Designing a minibinder for an energy-coupling factor transporter subunit

The starting design is a 68-residue minibinder against the ATP-binding protein of an energy-coupling factor ABC transporter from a Chloroflexota bacterium. Its first strand lies between target strands, pairing with them through backbone hydrogen bonds, while its other strands and helix cover neighbouring surface. Nothing here is measured: all structures and effects on binding are predicted.

Target sequence: MVKQALGLLRPTSGSVKLYGEDTRRLSVAQLAARIGYVFQSPSAMLFASTVRKEVSFGPENLRFPAERLKAAVRQSEEALNVAAFEERSPFSLSFGQQKRVAIASVLAMQGKILLLDEPTAGQDYRSYISFIEYLRSLPELDALLFITHDLDLALRFTQRVLLLKEGNVVADGPPLEVLADPALLDACNLRPTSLLHYLLCERNAVA

Starting binder sequence: MIDFNEPPIFGFLPLPGKSVELDVGKDEDGYVYLEISNKKETIRLYIGSKKEFMEFLEFHYKLTFRKR

Structure prediction before any mutation:
């Protein structure tokens, strides 16, 4: 069943739930303070009446001291270029601006890792490349994690990919090595792209 | 419409100059997990289907940070 995927909730049957709650496992609050989760749709994350309130919510619940909270909110709003909209409703903003507000709210909790859920969904090619490059430039972050169907995102930006099927890892390695296998792509309902073909040709020419 | 297709790609990008590692494993019950480590700490994340993983994060995130 899904109890193990929800490991934090069910330590009731022997060791399974205890593994989810062993001494090094994190509470949901501790996890949120370390890994910022950015939802595919900004509307699934955004709820506050103003951008300021939206970005402040996480730090408030993590009980940041007032001085730290103000600094974290300001820094995150500035990093994502949403400070000018601070008093506006997040829902009055464009989709791209809403996405930046959602990320600012996550960054304000000062986690070092961002987990991006389908970051290219509903975005044109040039917009998401600029966006990912911008995130890569942020000194506050240590790593980006991606959950995606987009081969080209993986090929352009990742150092390692896992192919997932029915809750299992069916491949693990550098993206060009993993995504080069037509059988793995077919098993995961993925189709080769022009970028994949180009990179494979480039790799073989150097060899 | 319900999309039961899970995103098949989990991508990892450590940023320049940062010491972050990703380890993959299975627990005693066979559930897959990811461990993300730096010099100070290790974080374990369990992976099931995308639906289960997202429901886990949404459930705990909403209960902790986005309650209404």
């Amino acid at each position: 069943m899904v109890k193990q995927a929800l490991g934090l909730l069910r330590p009731t049957s022997g060791s399974v739930k205890l593994y989810g709650e062993d001494t090094r496992r994190l509470s949901v609050a501790q996890l949120a303070a370390r890994i910022g989760y950015v939802f595919q749709s900004p509307s699934a994350m955004l709820f506050a009446s103003t951008v300021r309130k939206e970005v402040s919510f996480g730090p408030e619940n993590l009980r940041f001291p007032a001085e730290r909270l103000k600094a974290a909110v300001r820094q995150s709003e500035e990093a994502l270029n949403v400070a000018a909209f601070e008093e506006r409703s997040p829902f009055s903003l464009s989709f791209g601006q809403q996405k930046r507000v959602a990320i600012a709210s996550v960054l304000a909790m000062q986690g070092k890792i961002l987990l991006l859920d389908e970051p290219t969904a509903g975005q044109d090619y040039r917009s998401y490349i600029s966006f990912i490059e911008y995130l890569r430039s942020l000194p506050e972050l240590d790593a980006l994690l991606f959950i995606t169907h987009d081969l080209d995102l993986a090929l352009r930006f990742t150092q390692r990919v896992l192919l997932l099927k029915e809750g299992n890892v069916v491949a693990d390695g550098p993206p060009l090595e993993v995504l080069a296998d037509p059988a793995l792509l077919d098993a995961c309902n993925l189709r080769p792209t022009s970028l994949l073909h180009y990179l494979l040709c480039e790799r073989n020419a150097v060899a | 419409m319900i999309d039961f297709n899970e995103p098949p790609i989990f991508g990892f990008l450590p940023l320049p100059g940062k010491s972050v590692e990703l380890d993959v494993g299975k627990d005693e019950d066979g559930y897959v997990y990811l461990e993300i480590s730096n010099k100070k700490e290790t974080i374990r994340l369990y992976i099931g289907s995308k639906k289960e993983f997202m429901e886990f994060l949404e459930f705990h995130y909403k209960l902790t940070f986005r309650k209404r």

Each candidate makes one change to the working design, the best binder so far, and only improvements are carried forward.

1. Y to M at position 46 replaces a fourth-strand ring that rests against target A5. If this change is made, binding is likely to be comparable. The binder shifts, M46 only grazes target L8, and binder V32 meets target V169. The ring seems to contribute little.

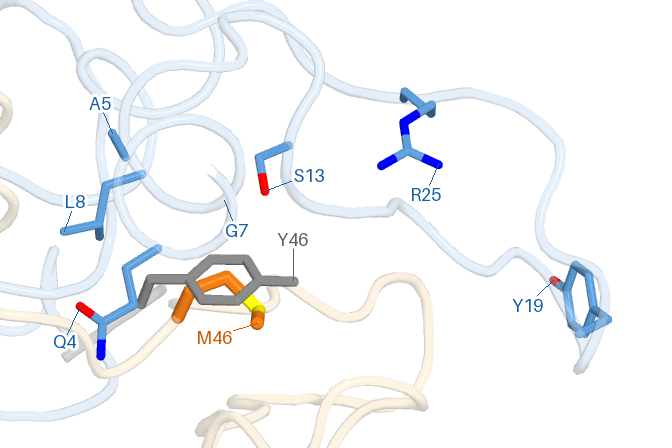
Y to M at position 46, with the old side chain in gray, the new one in orange and target residues, including A5 and L8, in blue. Only one of the repeated predictions is pictured each time, with dashes for its possible hydrogen bonds; the text goes by what most predictions agree on, which may be fewer bonds.

2. L to I at position 45 reshapes a fourth-strand side chain touching target I35. Carrying it, the binder is expected to attach about as firmly. The contact survives a shift in pose, suggesting that either branched hydrophobic residue suits this spot.

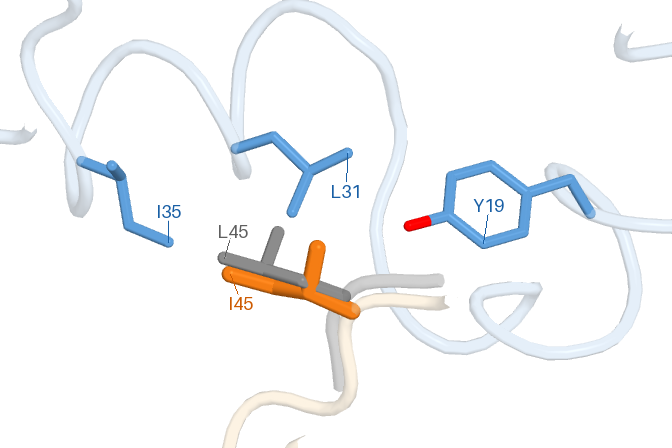
L to I at position 45, with target Y19, L31 and I35.

3. I to M at position 9 alters a first-strand residue that pairs with the backbone of target T148 and touches target H149, L151, V161 and L190. With it, the modelled binder appears to bind more tightly, and this becomes the working design. M9 keeps the pairing and trades target L190 for A154 and L163, so its flexible chain probably fits this hydrophobic pocket better. The pose also adjusts, bringing binder K26 into a hydrogen bond with target N168.

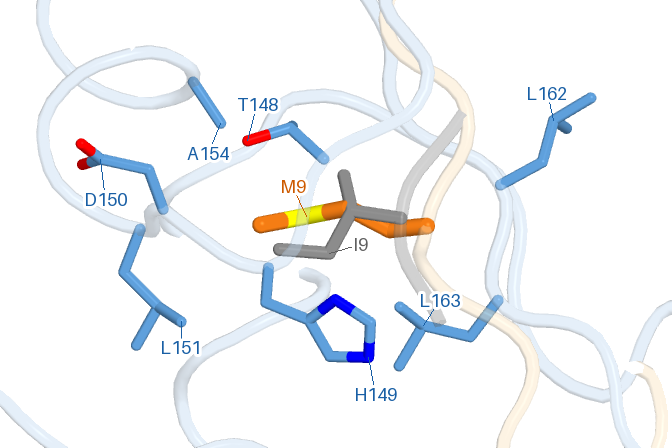
I to M at position 9, with target T148, H149, L151, A154 and L163.

4. K to T at position 26 shortens the second-strand residue bonded to target N168. The predicted verdict is neutral for binding. T26 makes no lasting contact with the target, which suggests that the hydrogen bond is dispensable.

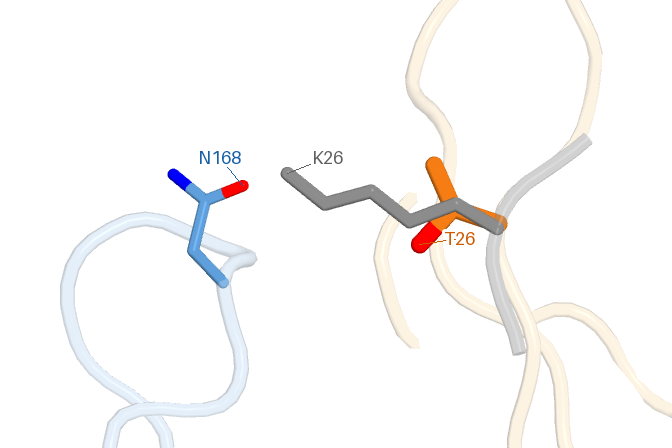
K to T at position 26, with target N168.

5. N to D at position 38 puts a charge on a third-strand residue that brushes target D142. In this candidate, computed binding is about as strong as in the working design. D38 sits near the like charge of target D142. Elsewhere, target R24 forms a salt bridge with binder E35 but also lies near binder R44, so attraction and repulsion may roughly cancel.

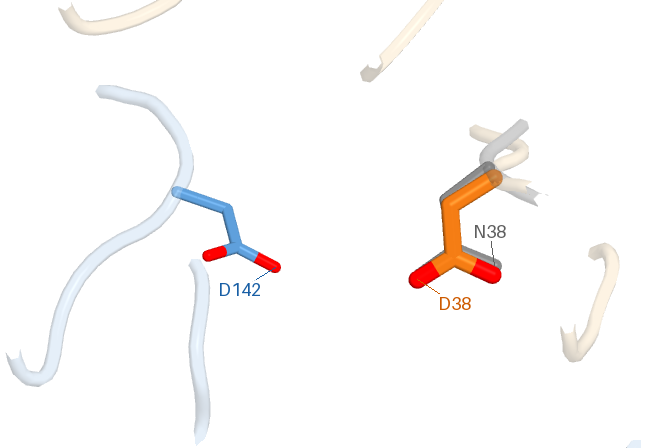
N to D at position 38, with target D142.

6. F to D at position 56 replaces a helix ring lying against target I35. If this change is made, binding is likely to be poorer. The binder moves, D56 scarcely reaches target R10, and binder M9 loses target L151. A short, charged side chain probably cannot stand in for the ring on a hydrophobic surface.

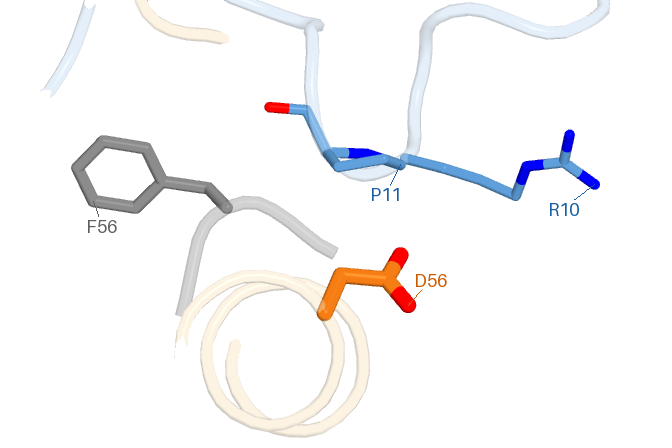
F to D at position 56, with the old binder laid onto the new pose beside target R10 and P11.

7. L to F at position 34 enlarges a third-strand residue touching target L145. Carrying it, the binder is predicted to hold with similar firmness. F34 also reaches target L162, while binder L22 loses its packing against target R160, perhaps an even trade.

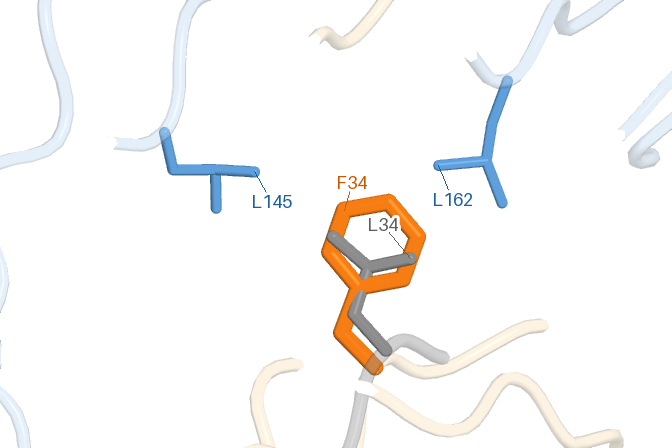
L to F at position 34, with target L145 and L162.

8. R to Q at position 66 removes the charge from a tail residue resting on target F47. With it, the modelled binder appears to bind about as tightly. Q66 touches target F47 and F57, so this aromatic patch does not seem to need a positive partner.

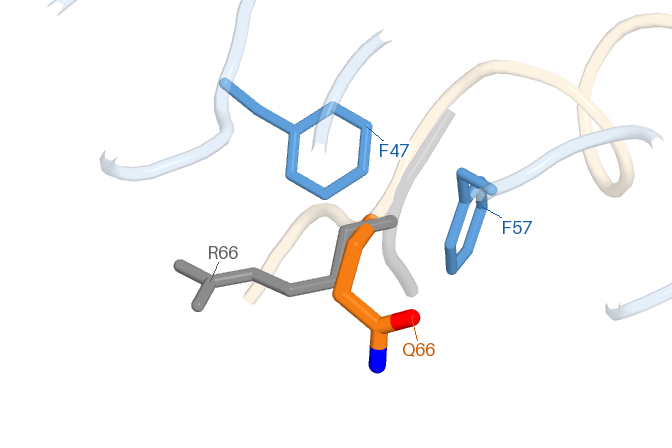
R to Q at position 66, with target F47 and F57.

9. L to M at position 63 alters a helix residue nestled against target N61, L62 and M109. The computed effect on binding is neutral. M63 gives up target M109 and makes a backbone hydrogen bond to target N61, differences that may offset each other.

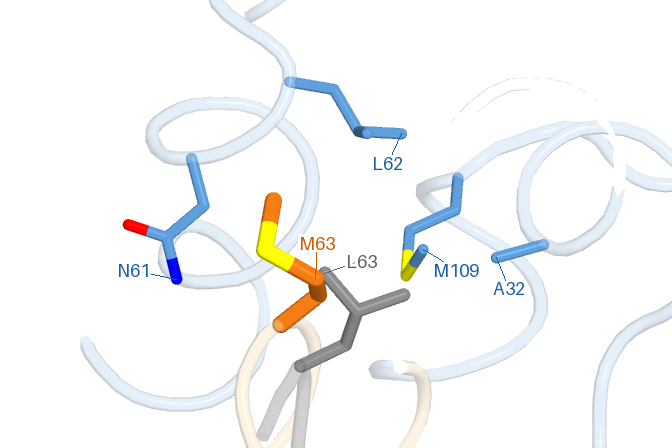
L to M at position 63, with target N61, L62 and M109.

10. G to L at position 11 adds a side chain where the first strand pairs with target F146. Predicted binding is about as strong as in the working design. L11 keeps the pairing and contacts target F146, T148, L153, A154, T158 and V161. However, binder M9 loses target A154, and binder F12 loses its backbone bond to target Q159. The added bulk may come at its neighbours' expense.

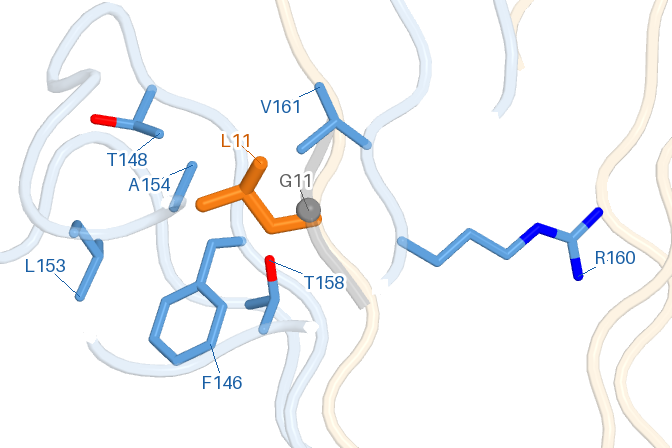
G to L at position 11, with target F146, L153, A154 and V161.

11. L to W at position 13 enlarges a first-strand residue set among target R136, L144, F146 and F157. If this change is made, binding is likely to be comparable. W13 retains those partners and adds target Q159, suggesting that leucine already covers the useful surface.

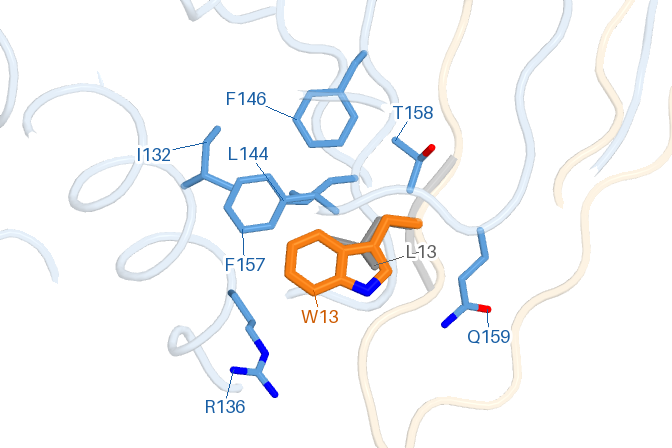
L to W at position 13, with target R136, L144, F146, F157 and Q159.

12. Y to F at position 46 removes the hydroxyl from a residue that now only skims target R10. Carrying this change, the binder is expected to attach with much the same firmness. F46 leans on target R25, and as with methionine, the position appears tolerant.

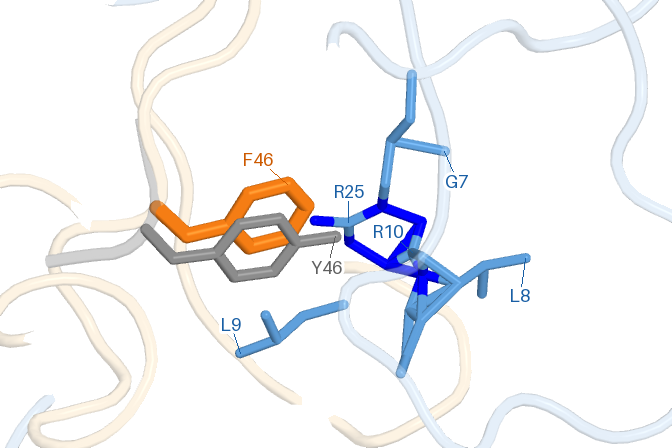
Y to F at position 46, with target R10 and R25.

13. I to Y at position 47 puts a ring on a loop residue touching target L164. With it, the modelled binder appears to bind less tightly. Y47 still touches that leucine, but binder P7 no longer does, and binder H60 loses its hydrogen bond to the backbone of target I35. The larger residue may disturb the fit, though the contacts give no clear cause.

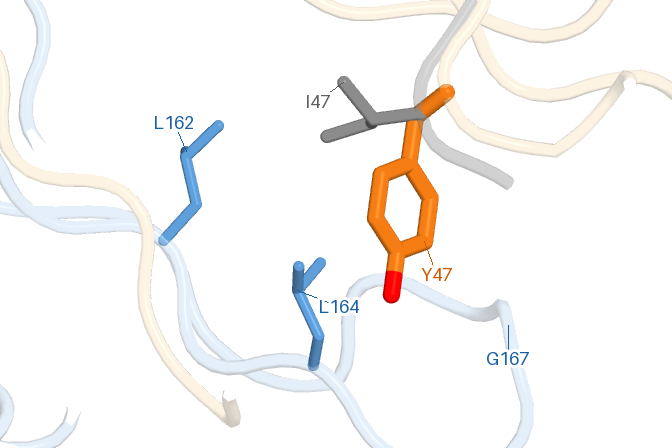
I to Y at position 47, with target L162, L164 and G167.

14. E to D at position 6 shortens a loop residue in faint contact with target H149 and N189. The predicted verdict is neutral. D6 hydrogen-bonds to target H149 through its own backbone, and side-chain length seems to matter little here.

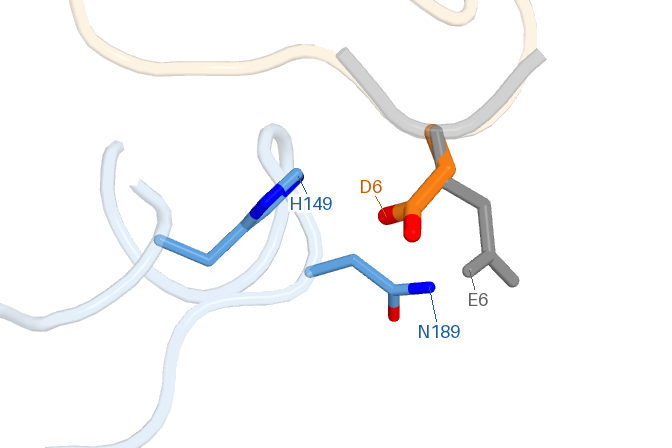
E to D at position 6, with target H149 and N189.

15. L to T at position 15 introduces a polar group where a loop lies against target R136 and L141 to L144. Computed binding is about as strong as in the working design. T15 hydrogen-bonds to the backbone of target L141, D142 and A143, which plausibly makes up for its reduced packing.

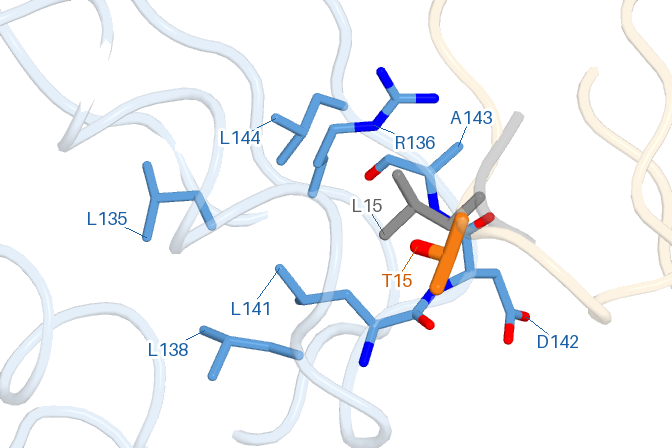
L to T at position 15, with target R136, L141, D142 and A143.

16. P to M at position 8 alters the start of the first strand, where proline touches target I147, T148 and H149. If this change is made, binding is likely to be better, and it joins M9 in the working design. M8 lies against target L164 and pairs with its backbone. Unlike proline, methionine has a backbone NH and readily adopts strand geometry, which may help. The pairing alone is an unlikely explanation, since several proline-bearing candidates also pair there without benefit.

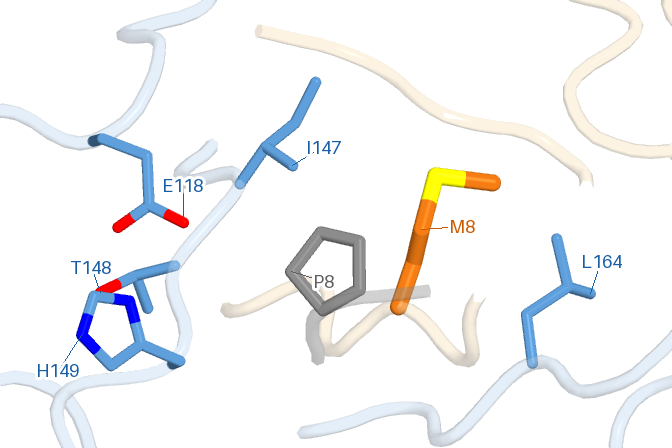
P to M at position 8, with target I147, T148, H149 and L164.

17. E to D at position 55 shortens a helix residue that hardly reaches target V28. Carrying it, the binder is predicted to attach about as firmly. D55 is similarly peripheral, which probably explains the lack of effect.

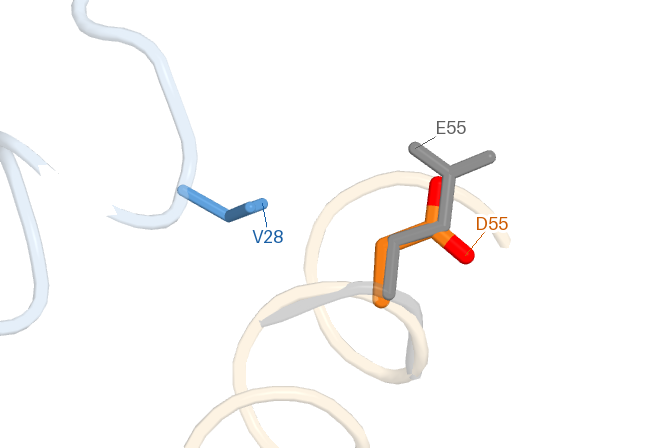
E to D at position 55, with target V28.

18. F to Q at position 56 puts a neutral amide in place of the ring, which now rests on target L31 and I35. With it, the modelled binder appears to bind less tightly. The pose shifts, Q56 meets target G7 and L8 instead, and binder M8 loses its packing against target L164. Since aspartate also fares worse, loss of the hydrophobic ring is a likelier cause than charge alone.

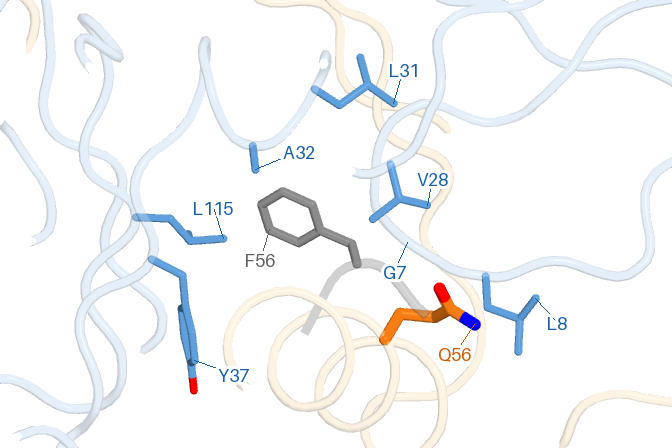
F to Q at position 56, with target G7, L8, L31 and A32.

The best design overall carries I to M at position 9 and P to M at position 8. It is predicted to bind far better than the starting design, and its interface is modelled with confidence.

Final binder sequence: MIDFNEPMMFGFLPLPGKSVELDVGKDEDGYVYLEISNKKETIRLYIGSKKEFMEFLEFHYKLTFRKR

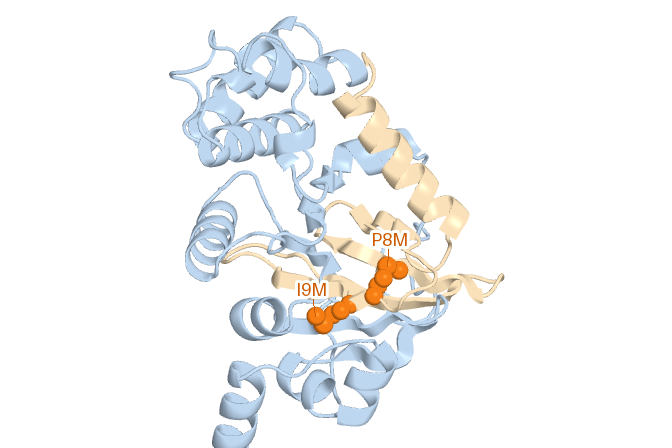
The final complex, with the target in pale blue, the binder in pale orange and the changed binder side chains M8 and M9 as orange spheres.

The predictions favor a binder whose positions 8 to 13 form a strand paired with the target backbone along L144 to T148 and Q159 to L164. Methionine is favored at binder position 8, beside target L164, and at position 9, reaching target A154 and L163. Glycine suffices at binder position 11 and leucine at 13, where larger residues add contacts without a predicted gain.

Beyond that strand, the predictions favor keeping the hydrophobic ring of binder F56 against target L31 and I35, and the compact binder I47 against target L164. They argue against polar or charged residues at 56 and tyrosine at 47. Binder positions 34, 45 and 63 accept the other hydrophobic residues tried, while adjusting charges and hydrogen bonds at 6, 15, 26, 38, 55 and 66 leaves expected binding about the same.